Biochemist: The target, a bacterial TonB C-terminal domain, has a helical arginine at its binding site, between a proline-methionine patch and a run of charged side chains. What are the sequences?

Target: MFSDARYDAAYLHNPEPPYPPMSKKMRETGRVTLRVFVLASGSAGKVEIKNSSGFARLDESARTTVLEKWRFVPARRGNENVDAWVNLSVSFNLRS

Starting minibinder: SKEEIKKIKEKYLKKLEEIAKEASSDEKIQKLIQLVQELLRIVAENPDNDEEIAKKDDKIIKFIFENFSPSNLKYLSRLTEIMNAFLEEIFDLQ

A model of the two together, with the target as the first chain:
Amino acid sequence: MFSDARYDAAYLHNPEPPYPPMSKKMRETGRVTLRVFVLASGSAGKVEIKNSSGFARLDESARTTVLEKWRFVPARRGNENVDAWVNLSVSFNLRS
Amino acid sequence: SKEEIKKIKEKYLKKLEEIAKEASSDEKIQKLIQLVQELLRIVAENPDNDEEIAKKDDKIIKFIFENFSPSNLKYLSRLTEIMNAFLEEIFDLQ
């Protein structure tokens, strides 16, 4: 039995990537889709930009936060944790 | 006011110097600290010059993308937080 890696469980306490102040000032918004290689340990081993937001500042905030700060429930094969890729998205929106 | 901006700059320069001491043998971190220090000076000199500030910020983002991987993230989070906090304080004054 195989189950996918997960990142959305509340007990993980994954922080939202910070909104870069320069992006706020320039009113940059968008969605970043990341492809994350989740290790059996529950850490991100690799994080790639799958779809850019269109703004490098936003992309880097999302990429580095997930790489440095996020924890995952690893994928499982039977009773074993295994390495696996997962896709996830981060949105940056302004409230006026 | 110029005096408030000077105080904010000095506060964050001090934090950067602390990291520089801790990471004295890490050439990539030293270069990143140098780039962030340059940003602080540019912003303190003319906080309304959006074009010049954005250009320097873009250079920092490119440097991070090109030079940092899982194996060398030790100080990146702290430096990014300092830079963001400084920019937020300055932009809130405007």

Structural biologist: That residue is Arg57, which forms salt bridges with the binder's Asp57 and Asp58. The binder presents helices 3 and 4 and the loop between them. Every structure and effect here comes from computation, with no experiment behind it.

Biochemist: The first round changes the binder's isoleucine 64 to histidine and serine 77 to aspartate. What happens?

Structural biologist: Predicted binding is unchanged. His64, on helix 3, hydrogen-bonds to the target's Glu60, which isoleucine only grazed. On helix 4, Asp77 gives up serine's hydrogen bond to the target's Lys69 and puts negative charge beside its Glu68. These effects may cancel, and neither substitution stays.

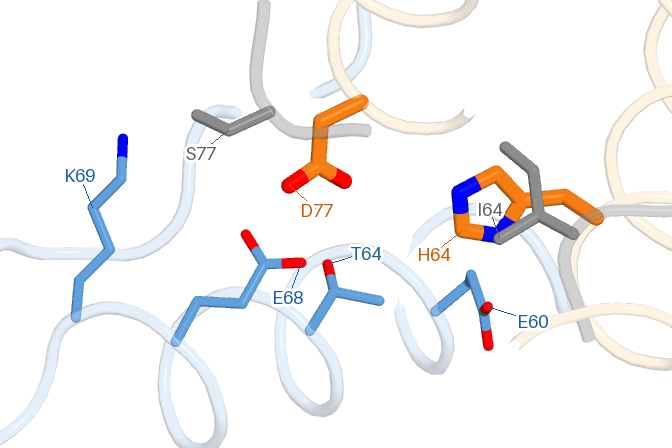
Serine 77 to aspartate and isoleucine 64 to histidine near target Glu60, Glu68 and Lys69, with old side chains gray, new ones orange and target residues blue. Dashes in these pictures mark polar contacts in a single prediction; the description keeps to bonds found in a majority of the models.

Biochemist: And alanine 54 to methionine with aspartate 57 to arginine, on helix 3?

Structural biologist: The pair is predicted to be strongly deleterious, and no reliable complex emerges. An arginine replacing Asp57 would face the target's Arg57 with like charge, while methionine adds bulk near the target's Met22. Either could be responsible.

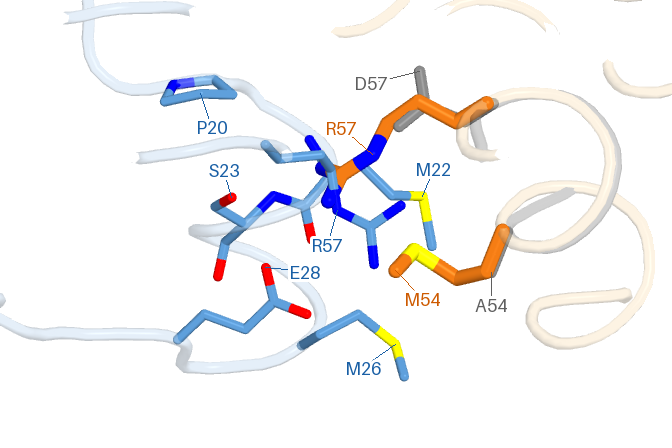
Aspartate 57 to arginine and alanine 54 to methionine, laid onto the earlier pose near target Met22 and Arg57.

Biochemist: What about isoleucine 61 to valine alone?

Structural biologist: That is expected to help, and the variant becomes the parent sequence. Valine, one methylene smaller, rests on the same target residues: Ala56, Arg57 and Glu60. It may fit more comfortably, but the contacts don't explain the gain.

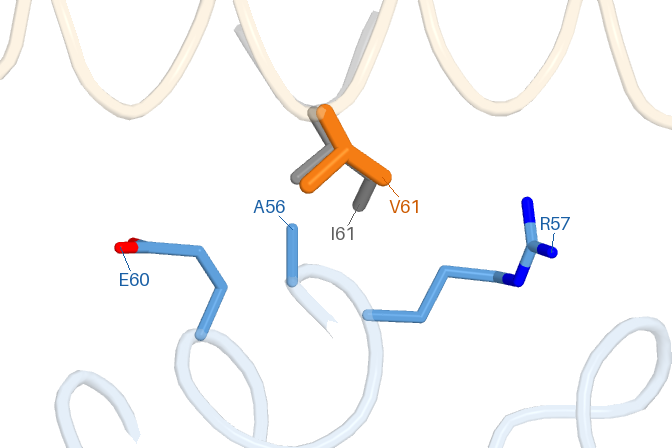
Isoleucine 61 to valine beside target Ala56, Arg57 and Glu60.

Biochemist: Next, proline 70 to glutamate in the loop, with leucine 79 to isoleucine in helix 4?

Structural biologist: Predicted binding is improved, so both join the parent sequence. Pro70 has no steady contact by this stage, and Glu70 only brushes the target's Gly45 and Leu67; position 79 stays out of contact. However, the binder's Phe68 gains a backbone hydrogen bond to the target's Arg63, and its Leu76 settles on the target's Thr64. Perhaps the loop seats better, through either substitution.

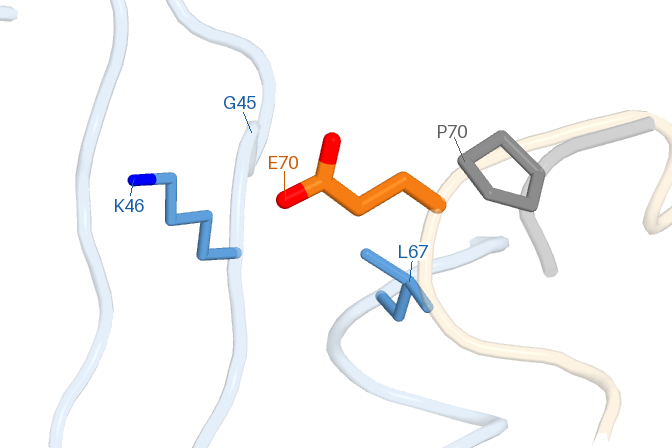
Proline 70 to glutamate near target Gly45, Lys46 and Leu67.

Biochemist: How does phenylalanine 65 to leucine, on helix 3, fare?

Structural biologist: It ranks lower. Leucine keeps the ring's contact with the target's Glu60 and also reaches its Arg63, while the binder's Ile64 now meets Glu60. The added contacts leave the decline unexplained.

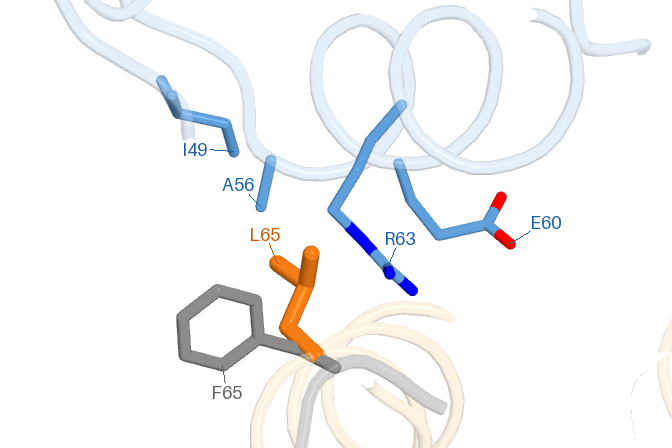
Phenylalanine 65 to leucine near target Glu60 and Arg63.

Biochemist: And aspartate 57 to histidine with phenylalanine 65 to lysine?

Structural biologist: Together they are predicted to be neutral, and neither is kept. His57 loses the salt bridge but lies against the target's Met22 and Arg57. Lys65 still touches the target's Glu60, where its opposite charge might compensate, although no salt bridge appears.

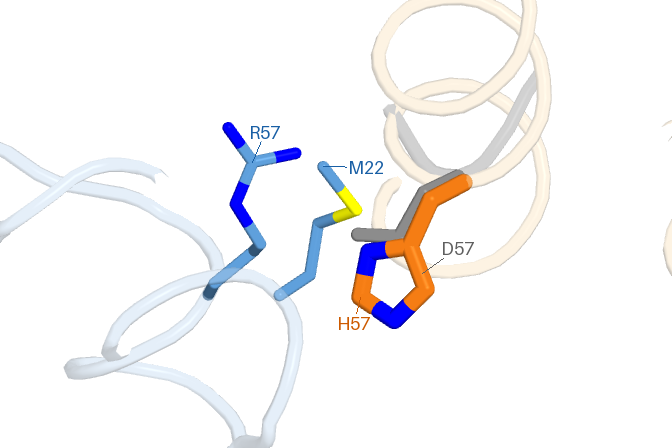
Aspartate 57 to histidine beside target Met22 and Arg57.

Biochemist: In the loop, what of phenylalanine 68 to isoleucine with glutamate 70 to glutamine?

Structural biologist: That is predicted to impair binding severely, leaving no trustworthy placement. Phe68 bonds to the target's Arg63 through the backbone, and a beta-branched isoleucine might distort that geometry. Glu70 makes only glancing contacts, but its part cannot be separated.

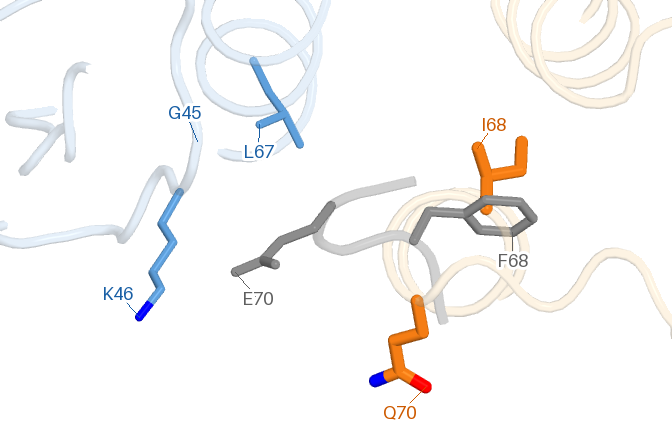
Phenylalanine 68 to isoleucine and glutamate 70 to glutamine, laid onto the earlier pose near target Gly45, Lys46 and Leu67.

Biochemist: Then leucine 73 to phenylalanine with glutamate 81 to aspartate?

Structural biologist: The variant ranks about level, so the parent sequence stands. In the loop, Phe73 covers the target's Leu67 and Glu68 as leucine does. On helix 4, the shorter Asp81 hardly reaches the target's Lys69, so that salt bridge is lost, apparently at little cost.

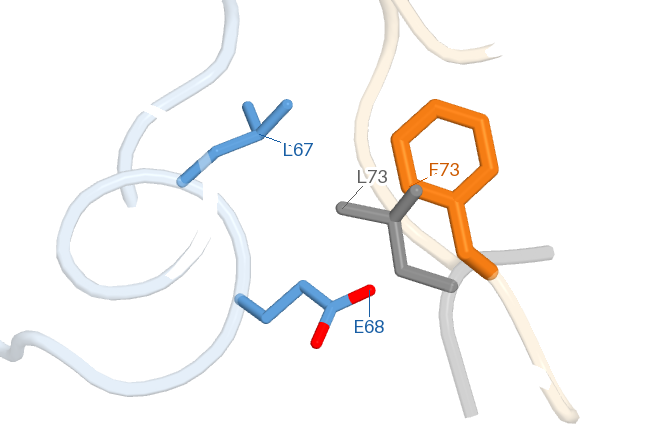
Leucine 73 to phenylalanine beside target Leu67 and Glu68.

Biochemist: Suppose leucine 73 to phenylalanine comes with phenylalanine 91 to lysine.

Structural biologist: Predicted binding is reduced. Position 73 again keeps its partners. But Phe91, near the end of helix 4, lies across the target's Pro21, Met22 and Lys25, and lysine makes no lasting contact there. Losing that nonpolar cover is the likelier cause.

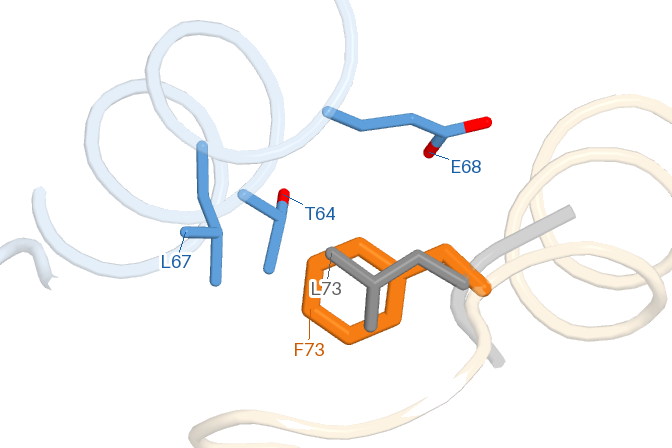
Leucine 73 to phenylalanine near target Thr64, Leu67 and Glu68.

Biochemist: One turn earlier, what does leucine 87 to methionine do?

Structural biologist: It is predicted to be neutral and is not retained. The flexible methionine keeps leucine's contact with the target's Pro21 and extends to its Met22, and the binder's Pro47 gains a backbone hydrogen bond to the target's Lys25. Either nonpolar side chain seems adequate.

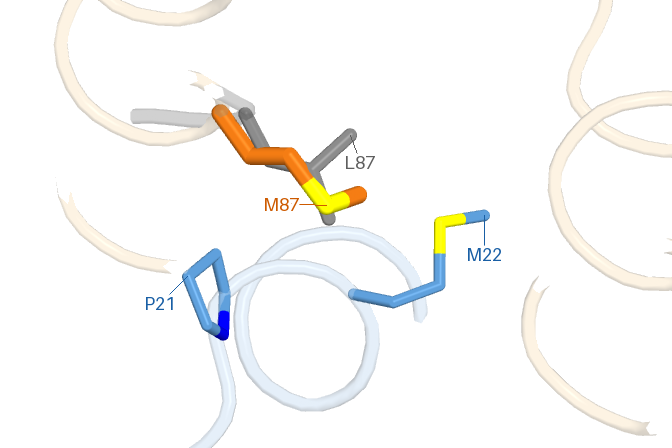
Leucine 87 to methionine beside target Pro21 and Met22.

Biochemist: And aspartate 57 to phenylalanine with phenylalanine 91 to tryptophan?

Structural biologist: These are expected to hurt. Phe57 touches the target's Met22 and Arg57 but cannot form the salt bridge, while Trp91 keeps the same partners as phenylalanine. The missing charge or the larger ring could matter, though histidine also lost that bridge in a neutral round.

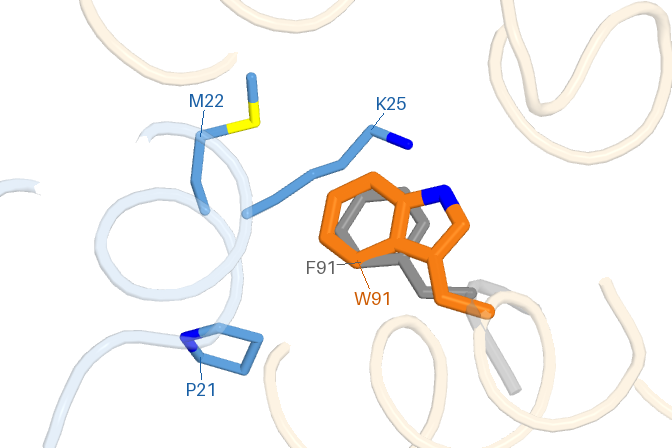
Phenylalanine 91 to tryptophan beside target Pro21, Met22 and Lys25.

Biochemist: What about lysine 6 to glutamate with valine 61 to isoleucine?

Structural biologist: Predicted binding is essentially unchanged, and Val61 stays. Position 6, on helix 1, has no steady target contact, and Ile61 meets the same target residues as valine. Valine's earlier advantage may therefore depend on the surrounding sequence.

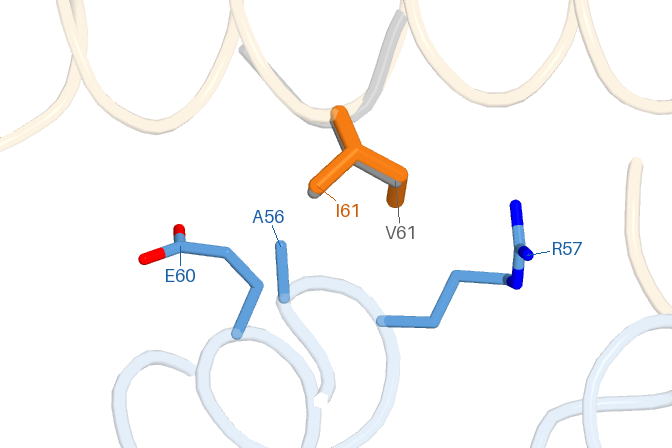
Valine 61 to isoleucine beside target Ala56, Arg57 and Glu60.

Biochemist: How about aspartate 58 to lysine with glutamate 81 to glutamine?

Structural biologist: That variant ranks far lower. The salt bridges to the target's Arg57 and Lys69 both disappear. The binder's Val61, Leu73 and Leu76 also lose contacts, while new ones form around the target's Met22, Lys25 and Met26. Since the Lys69 bridge seemed dispensable earlier, I suspect the charge reversal beside Arg57.

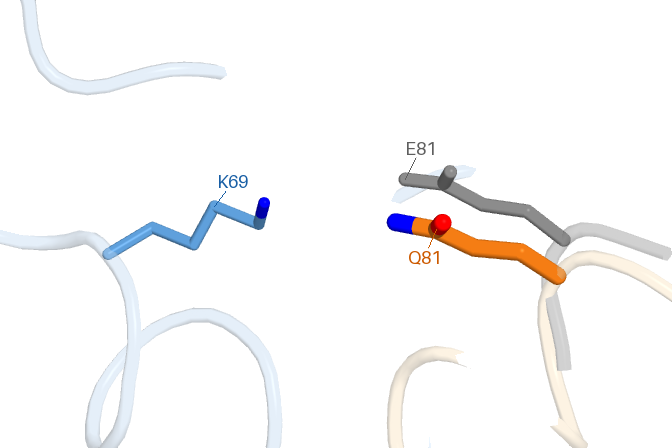
Glutamate 81 to glutamine near target Lys69.

Biochemist: And phenylalanine 65 to alanine with serine 77 to leucine?

Structural biologist: The pair is predicted to be beneficial and enters the parent sequence. Ala65 still touches the target's Glu60. Ser77, by now hydrogen-bonded to the target's Glu68, gives way to a leucine lying across Thr64, Glu68 and Lys69, whose carbon atoms offer nonpolar surface. The binder's Asn72 and Leu73 gain backbone hydrogen bonds to that glutamate, and Leu73 reaches the threonine, though Glu81 loses its salt bridge. Closer packing is a plausible reason, but neither substitution is tested alone.

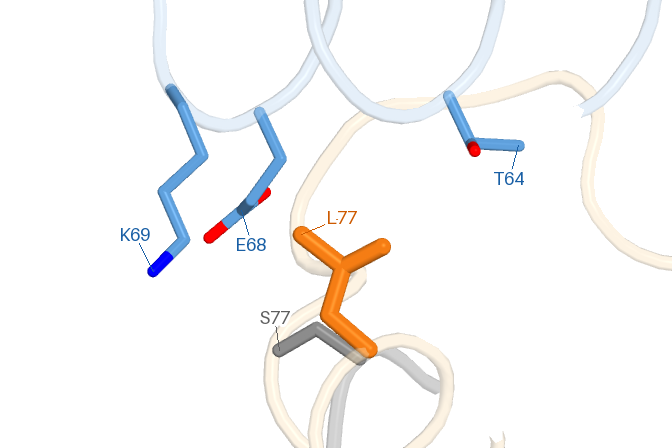
Serine 77 to leucine beside target Thr64, Glu68 and Lys69.

Biochemist: What follows from leucine 77 to glutamine with phenylalanine 91 to tyrosine?

Structural biologist: They are predicted to impair binding. On the target, Gln77 retains only Glu68 and Tyr91 only Lys25. The binder's Leu73 also leaves the target's Thr64, although Glu81 regains its bridge. Added polarity seems to loosen packing at both places.

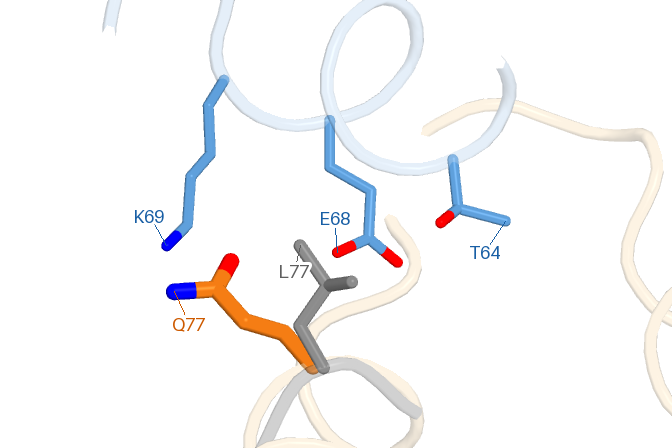
Leucine 77 to glutamine near target Thr64, Glu68 and Lys69.

Biochemist: And lysine 74 to glutamate with glutamate 81 to valine, on helix 4?

Structural biologist: The predicted effect is neutral, and neither is adopted. Position 74 only skims the target's Glu68 with either charge, and position 81 has no steady partner before or after. A salt bridge from the binder's Glu88 to the target's Lys24 disappears without evident penalty.

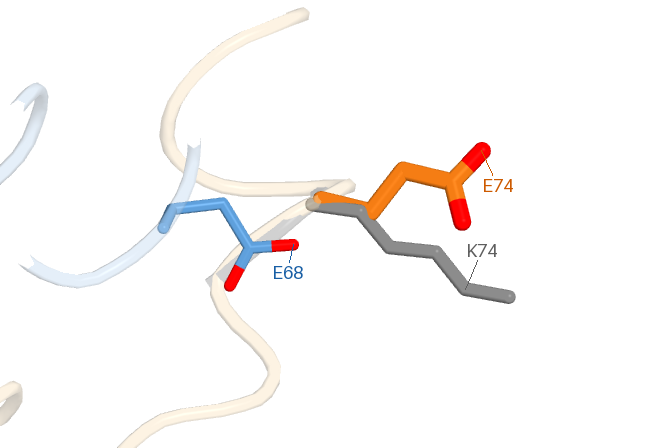
Lysine 74 to glutamate near target Glu68.

Biochemist: What about aspartate 57 to threonine with phenylalanine 91 to glutamate?

Structural biologist: Predicted binding is reduced. Thr57 hydrogen-bonds to the target's Arg57 in place of the salt bridge and leaves its Met22. Glu91 forms a salt bridge with the target's Lys25 but uncovers Pro21 and Met22. The new polar contacts apparently cannot repay those losses.

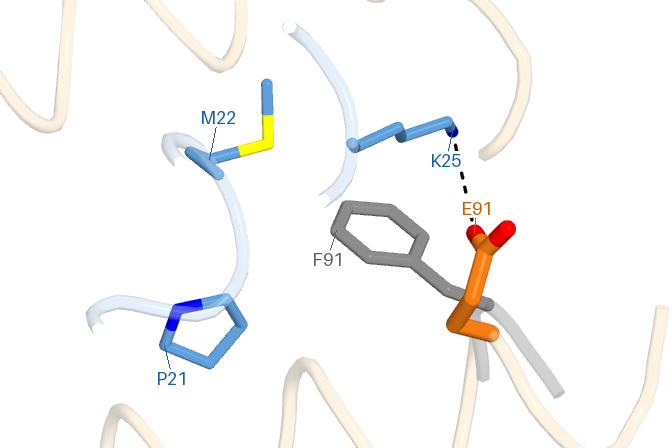
Phenylalanine 91 to glutamate near target Pro21, Met22 and Lys25.

Biochemist: Which design comes out best overall?

Structural biologist: The one carrying Val61, Ala65, Glu70, Leu77 and Ile79. It ranks far higher than the start, with a confidently predicted interface.

Final sequence: SKEEIKKIKEKYLKKLEEIAKEASSDEKIQKLIQLVQELLRIVAENPDNDEEIAKKDDKIVKFIAENFSESNLKYLLRITEIMNAFLEEIFDLQ

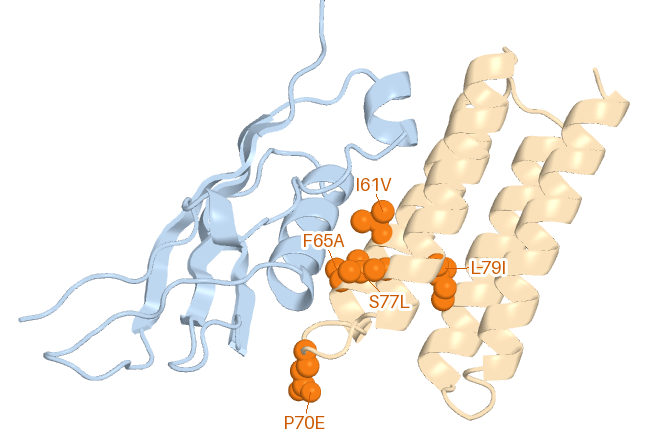
The whole final complex, with the target pale blue, the binder pale orange and side chains that differ from the start as orange spheres.

Biochemist: So what does this target want from a binder?

Structural biologist: The predictions favor nonpolar cover on two patches, with acidic residues between them. The binder's Phe91 and Leu87 cover the target's patch around Pro21, and methionine also serves at 87. Its Leu73, Leu76 and Leu77 cover the stretch from target Thr64 to Lys69, supported by backbone hydrogen bonds from the loop. Binder Asp57 and Asp58 pair with the target's Arg57, while compact Val61 and Ala65 sit against its Glu60. The binder's position 81 seems tolerant.

The predictions argue against leucine at binder position 65. They also disfavor positive charge facing the target's Arg57, replacing the binder's Phe91, glutamine in place of its Leu77, and changing its Phe68 and Glu70 together, though these warnings all rest on paired substitutions.